Student: What surface does this nanobody cover on bacterial spermidine synthase?

The target sequence: MKKSFDHVLTESGFTILNFMEHFFQPQGYTAIWLLGESHFALHTFPEENKTYIELSSCNEQMYDLFIKLIKLPVLKES

The starting nanobody: EVQLVESGGGVVQPGGSLRLSCAASGFTSSDYFSYWYRQAAGIERELIAAILTDGETVYVDSVKGRFTISRDNSENTMYLQMNSLRAEDTGLYYCARMRYDYSDGRSSFIIIWGQGTLVTVSS

In silico complex, binder last:
């Protein structure tokens, strides 16, 4: 999941400045990417089969491209 | 309460075919994107196919020409037709839906996962 979002963020033009993550016991994962003028956050709730994703950005062009790319799989298989 | 339930997984020989189904219930909005993901043992869950709100389909290169995503216009079921299966296609297959939400100057997305259906490609 981190690898896929790193790709989508960088393809959208965002610069990833820092990254923090936490794995909860017995389950659950939280991560935040610090971007140039923005942030991207990921929260999983496996017990509810849900993942919450949040993008806050002041850069409209990068934001719009992120929205398009998250709709499409742009990852290459290695 | 929203829910996705996959079915149609099983054991199949290389070169064989399977059709996976994803039944959706409890969704009140049509504003979502539908996906198939797969997870092989020890590997991060990976996106393999998507169907967009306008019906456009997208595939990763490793499944193009072999897999077809589709949906029933009565609109609670999505499918993945898998042909020419290979050992590398073995894994747990998840359907997912993503809803986009905009609130308070923030964009948020909610991904709802199914529990997965196992596909084993083995002789």
């Amino acid at each position: 999941m981190k690898k896929s979002f790193d790709h989508v963020l960088t393809e959208s033009g965002f610069t990833i400045l820092n990254f923090m993550e936490h794995f909860f016991q017995p389950q659950g994962y939280t991560a935040i990417w610090l971007l140039g003028e923005s942030h991207f956050a990921l929260h999983t709730f496996p017990e509810e089969n849900k993942t919450y994703i949040e993008l806050s950005s002041c850069n409209e062009q990068m934001y719009d491209l992120f929205i398009k790319l998250i709709k499409l799989p742009v990852l290459k298989e290695s | 309460e929203v829910q996705l339930v996959e079915s149609g997984g099983g054991v199949v020989q290389p070169g064989g075919s399977l059709r996976l189904s994803c039944a959706a219930s409890g969704f009140t909005s049509s504003d979502y994107f539908s996906y198939w993901y797969r997870q092989a043992a020890g590997i991060e869950r990976e996106l393999i196919a998507a169907i967009l709100t306008d019906g456009e389909t997208v595939y990763v290169d490793s499944v193009k020409g072999r897999f077809t995503i589709s949906r029933d216009n009565s609109e609670n079921t999505m499918y993945l037709q898998m042909n020419s299966l290979r050992a590398e296609d073995t894994g747990l297959y998840y359907c997912a839906r993503m809803r986009y939400d905009y609130s308070d100057g923030r964009s948020s997305f909610i991904i709802i996962w199914g529990q997965g259906t196992l596909v084993t490609v083995s002789s």

Tutor: Mainly a strand edge and the helix beside it. The binder's CDR3 pairs with the strand from target Asn49 to Leu55 and meets the helix from Tyr63 to Lys71. Numbering is sequential along each chain, not an antibody scheme. All structures and effects on binding here are computed predictions, not laboratory measurements.

Student: Call the best design so far the reference. The first step is V58H+S107A. Binder Val58 touches target Leu72, and binder Ser107 hydrogen-bonds to target Leu55 and Tyr63.

Tutor: The calculation favors the pair, which becomes the reference. Both positions keep their partners, and binder Gly105 gains a backbone bond to target Ser57. The serine hydroxyl seems dispensable.

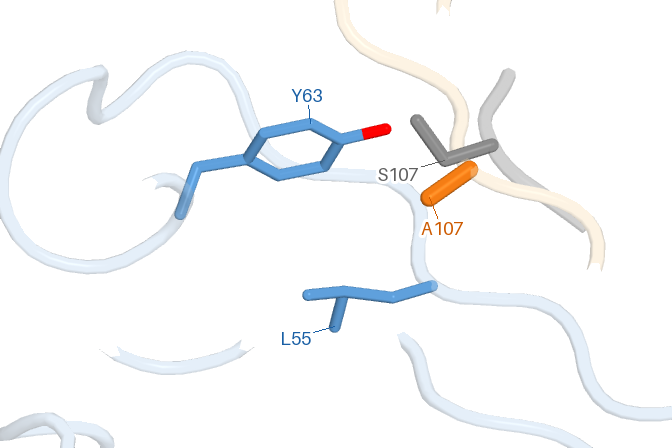
S107A beside target Leu55 and Tyr63, with the old side chain gray, the new one orange and target residues blue. Each close-up shows one of several predicted models, with close polar atoms joined by dashes; the text counts only contacts that most of the models share.

Student: What about L52I+R106F+F109H+I112L? In order, the old residues touch target Leu72, Glu54, the Ile53/Phe66/Ile70 cluster and Lys50.

Tutor: It is strongly disfavored, and no reliable pose emerges. Polar histidine may suit that oily cluster poorly, but four substitutions confound the cause.

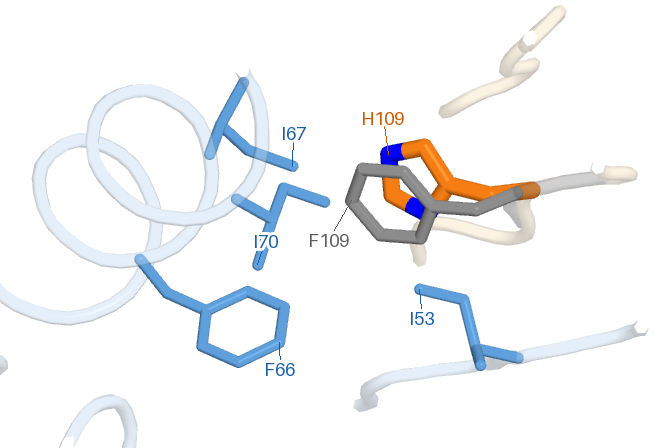
F109H among target Ile53, Phe66, Ile67 and Ile70.

Student: And H58I+F109L, changing the contacts with target Leu72 and that cluster?

Tutor: The calculation strongly disfavors it and cannot place the binder with confidence. Leucine may fill the space less well than a ring, though it is not tested alone.

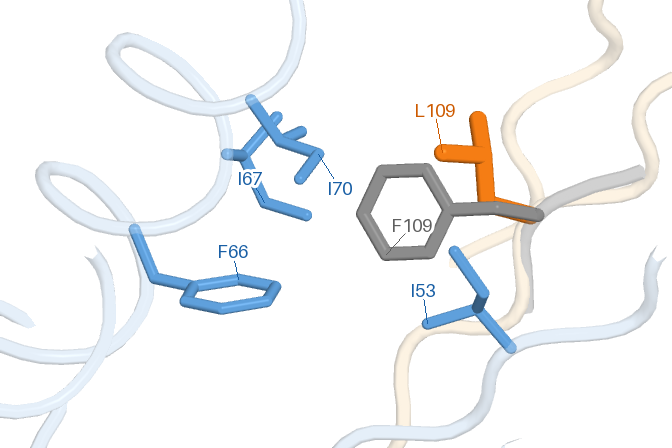
F109L among target Ile53, Phe66, Ile67 and Ile70.

Student: F109Y only adds a hydroxyl to the ring in that cluster.

Tutor: That is strongly disfavored too, leaving the pose uncertain. The pocket probably cannot accommodate a buried polar group there.

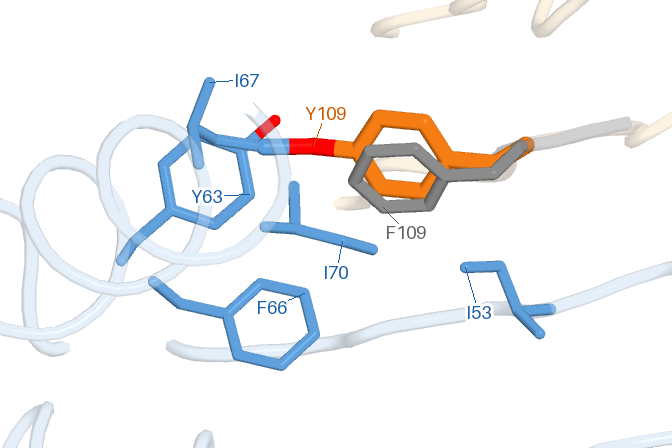
F109Y near target Ile53, Tyr63, Phe66, Ile67 and Ile70.

Student: R106I replaces an arginine that forms a salt bridge with target Glu54.

Tutor: It is favored and carried forward. Isoleucine still lies against Glu54, and binder Ile111 gains contact with target Thr51. A beta-branched residue may support the strand shape enough to offset the lost bridge.

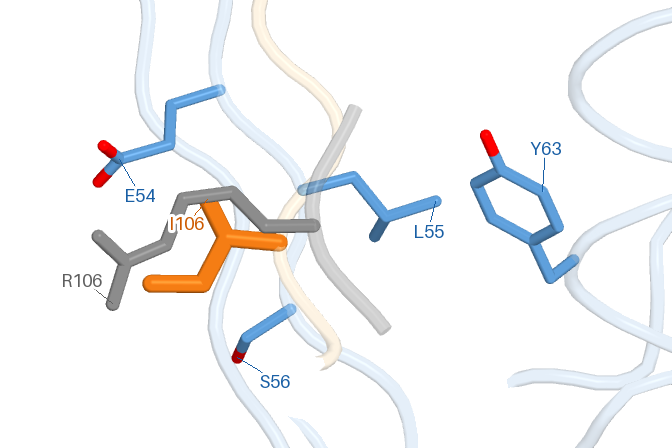
R106I beside target Glu54, Leu55, Ser56 and Tyr63.

Student: Next is Y100Q+A107M. The tyrosine rests on target Ile67 and Lys71, the alanine on target Tyr63.

Tutor: The calculation disfavors this heavily. Methionine reaches Ile67, but glutamine only grazes the helix, and the bond to target Ser57 disappears. Lost aromatic packing or crowding could be responsible.

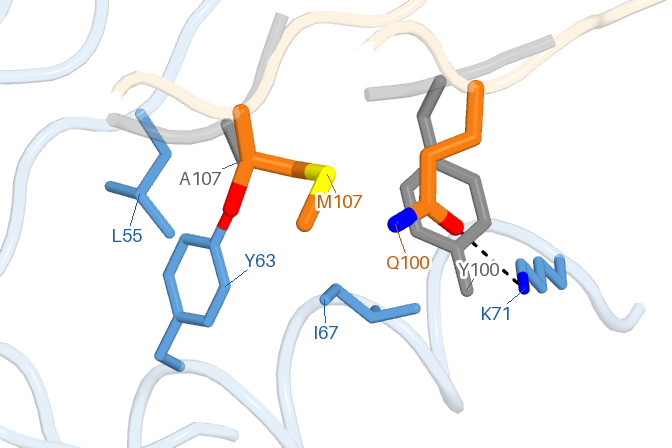
Y100Q+A107M with target Leu55, Tyr63, Ile67 and Lys71.

Student: How does F109W+I110V fare? The phenylalanine occupies the pocket, and the isoleucine lies on target Tyr52.

Tutor: It is disfavored. Valine keeps Tyr52 and tryptophan adds target Leu55, but binder Tyr35 and Leu47 lose target Lys71 and Pro73. Perhaps the larger ring shifts the binder.

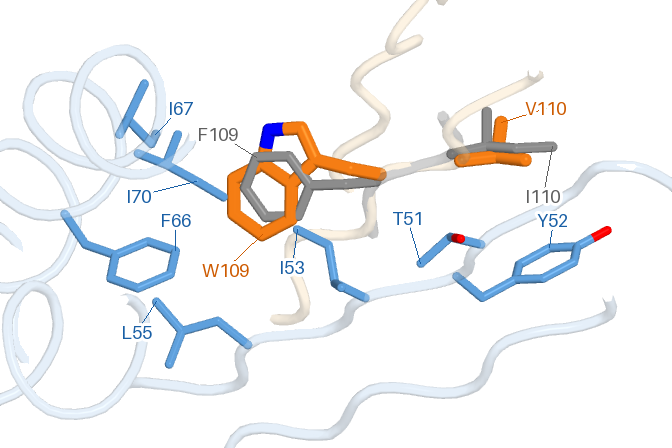
F109W+I110V with target Tyr52, Ile53, Leu55, Phe66 and Ile70.

Student: Consider F33D+Y35D+S108T+I111H. Both aromatics touch target Lys71, the serine skims the strand, and the isoleucine pairs with target Thr51.

Tutor: This is strongly disfavored, with no dependable pose. Aspartates near lysine sound attractive, but charge may not replace the packing removed.

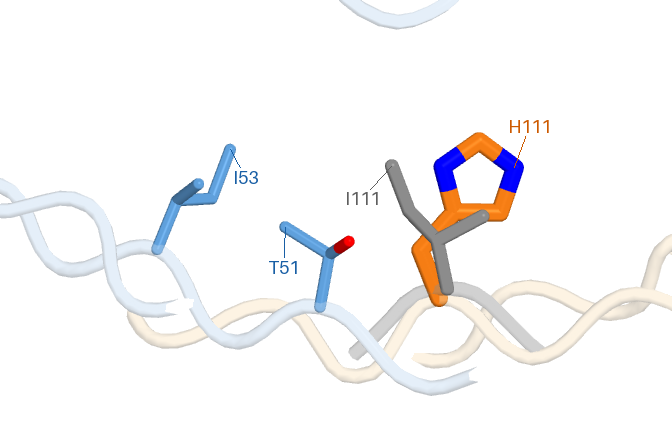
I111H beside target Thr51 and Ile53.

Student: And Y35F+Y100F+Y102V+G105P? The tyrosines cover target Lys71, Ile67 and Tyr63, and the glycine bonds to target Ser57.

Tutor: The calculation strongly disfavors it and settles on no arrangement. Proline lacks a backbone NH and could disrupt pairing, although the lost tyrosines may matter too.

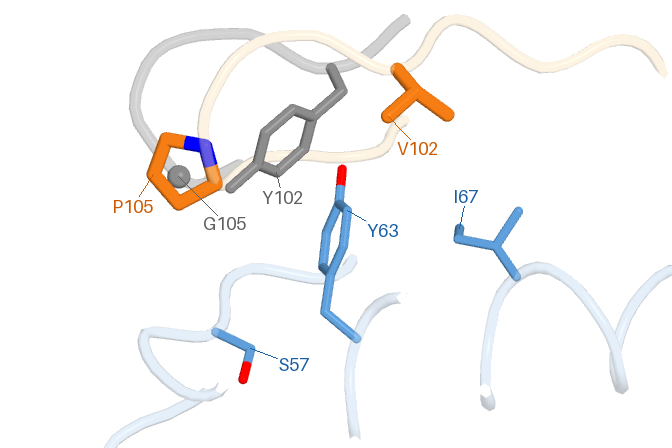
G105P+Y102V near target Ser57, Tyr63 and Ile67.

Student: Y102R+G105Y+I106R+F109W alters the contacts with target Tyr63, Ser57, Glu54 and the pocket.

Tutor: Favored by the calculation, it becomes the reference. Binder Arg102 and Arg106 form salt bridges with target Asp64 and Glu54, tyrosine keeps the Ser57 bond, and tryptophan adds target Glu54 and Leu55. Charge pairing and fuller packing plausibly help. Yet arginine lost to isoleucine earlier, and tryptophan was in a disfavored pair, so neither clearly earns the credit.

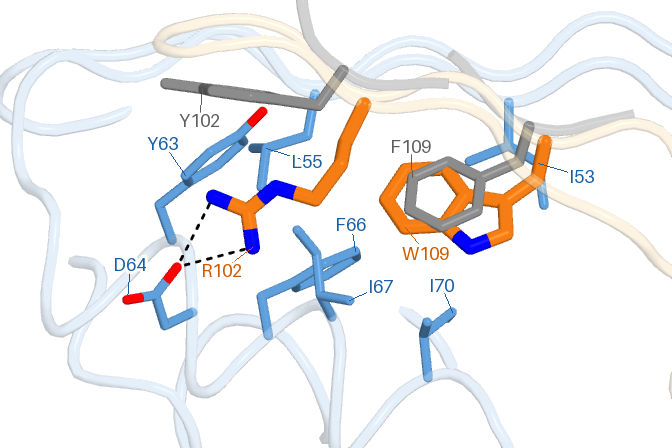
F109W+Y102R with target Ile53, Leu55, Tyr63, Asp64 and Phe66.

Student: What of S29I+F33Y+S103E+D104P? Binder Ser29 has no steady partner, Phe33 touches target Lys71, and the other two lie by target Tyr63.

Tutor: It is disfavored. Those contacts persist, so they explain little, though binder Tyr35 loses its hydrogen bond to Lys71.

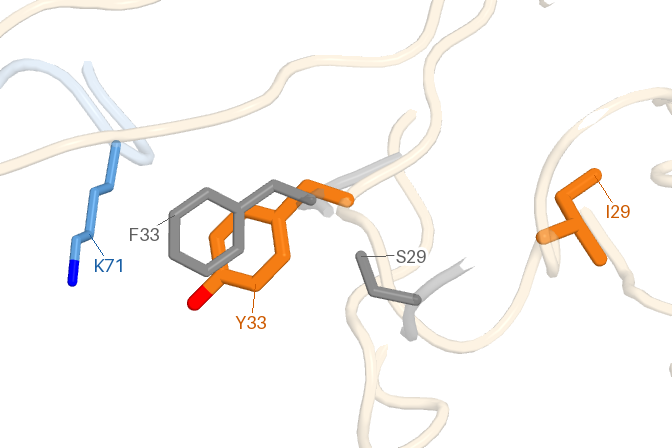
F33Y+S29I, shown with target Lys71.

Student: What does I110V do alone, on target Tyr52?

Tutor: The calculation is indifferent, so the reference stays. Valine keeps the contact, suggesting that tryptophan was the liability when the two came together earlier.

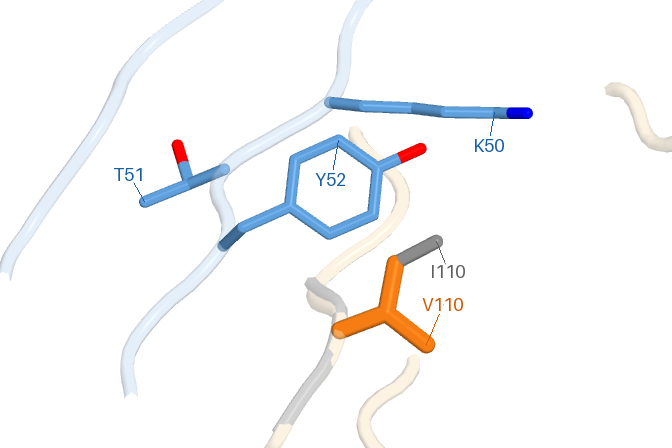
I110V beside target Lys50, Thr51 and Tyr52.

Student: Then comes Y100G+S103D+Y105G+W109F, at residues touching target Ile67, Tyr63, Ser57 and the pocket.

Tutor: The calculation disfavors it. Binder Gly100 loses Ile67, aspartate loses the Tyr63 bond, and phenylalanine reaches less of the pocket. Thinner packing is a likely cause.

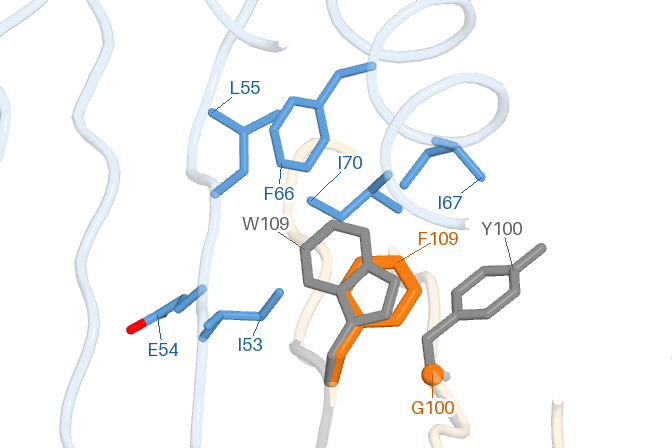
W109F+Y100G with target Ile53, Leu55, Phe66, Ile67 and Ile70.

Student: I111L swaps isomers at a residue that both bonds to and leans on target Thr51.

Tutor: It is strongly disfavored. The backbone bond survives, but the side-chain contact goes. Isoleucine's particular shape appears to matter.

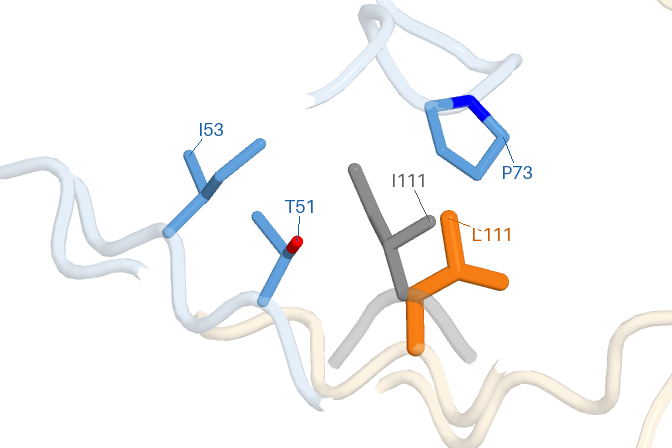
I111L near target Thr51, Ile53 and Pro73.

Student: How about S103G+D104P+S108R+I110V? The first two sit by target Tyr63, binder Ser108 brushes target Ile53 and Glu54, and the isoleucine meets target Tyr52.

Tutor: The calculation favors it, making it the reference. Binder Arg108 adds a salt bridge to Glu54 while the other contacts hold. That bridge may explain the gain, though glycine and proline could also help the loop turn.

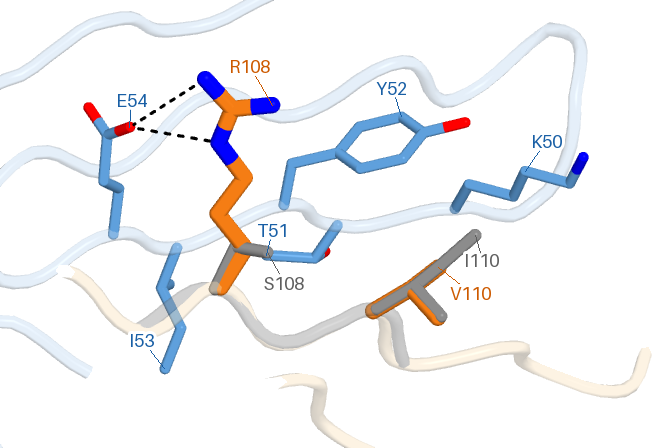
I110V+S108R along target Lys50 to Glu54.

Student: And S29L+F33D+G103S+W109F? The serine has no steady contact, and the others meet target Lys71, Tyr63 and the pocket.

Tutor: That is heavily disfavored. Aspartate scarcely reaches Lys71, and phenylalanine gives up target Glu54 and Leu55. Reduced aromatic surface at either site could explain it.

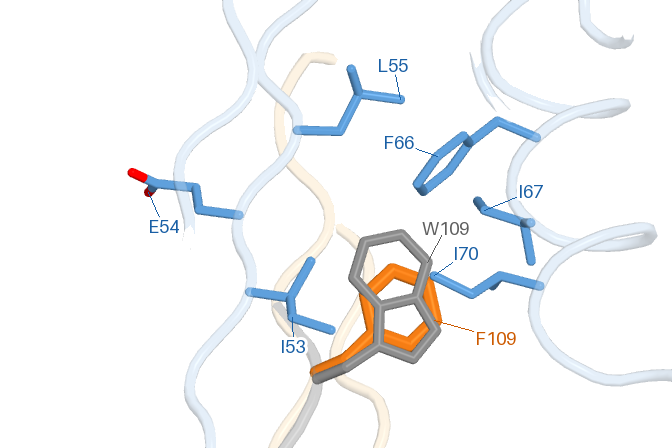
W109F among target Ile53, Glu54, Leu55, Phe66 and Ile70.

Student: In Y35L+Y59R+R106S+I111V, the old residues respectively bond to target Lys71, graze Leu75, bridge to Glu54 and rest on Thr51.

Tutor: It is disfavored. All those interactions go, although serine meets target Ser56 and valine keeps the backbone bond to Thr51. Any of the losses might contribute.

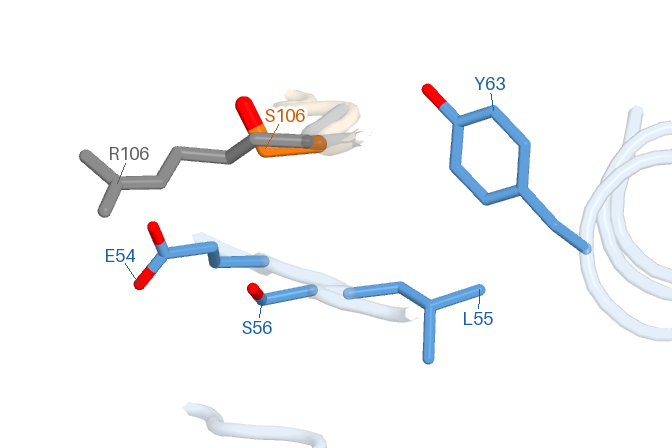
R106S beside target Glu54, Leu55, Ser56 and Tyr63.

Student: What about F33Y+D101T+G103D+V110E? Binder Asp101 has no stable partner, and the rest touch target Lys71, Tyr63 and Tyr52.

Tutor: The calculation strongly disfavors it. Those contacts remain, and glutamate even gains a salt bridge to target Lys50, so the contacts do not explain the result.

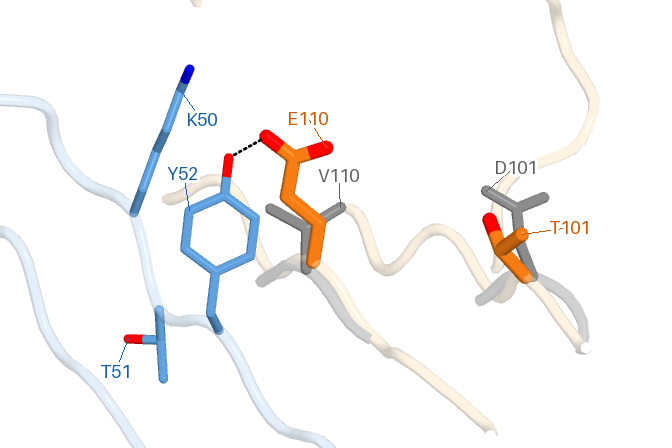
V110E+D101T, shown with target Lys50, Thr51 and Tyr52.

Student: Which design comes out best?

Tutor: The one from the S103G+D104P+S108R+I110V step, which the calculation strongly favors over the start.

Its sequence: EVQLVESGGGVVQPGGSLRLSCAASGFTSSDYFSYWYRQAAGIERELIAAILTDGETHYVDSVKGRFTISRDNSENTMYLQMNSLRAEDTGLYYCARMRYDRGPYRARWVIIWGQGTLVTVSS

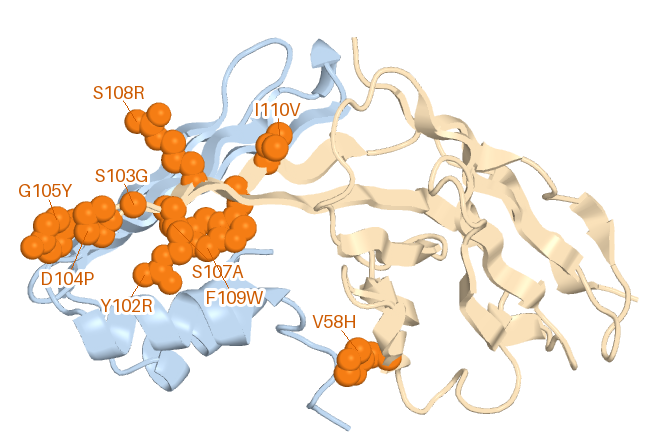
The final complex, with the target pale blue, the binder pale orange and side chains that differ from the start as orange spheres.

Student: So what does this target want from a binder?

Tutor: The predictions favor a backbone that pairs with the target strand through binder positions 105, 107, 109, 111 and 113. Position 109 needs a large hydrophobic ring, phenylalanine or tryptophan depending on its neighbors. Isoleucine suits 111, isoleucine or valine suits 110, and small alanine fits 107.

Around that core, the favored design sets aromatics at 33, 35 and 100 against the helix, and arginines at 102, 106 and 108 against target Asp64 and Glu54. That evidence comes mostly from combined substitutions, and isoleucine also serves at 106. The predictions argue most clearly against tyrosine at 109 and leucine at 111, and more tentatively against stripping aromatics from the helix contacts or adding acidic residues.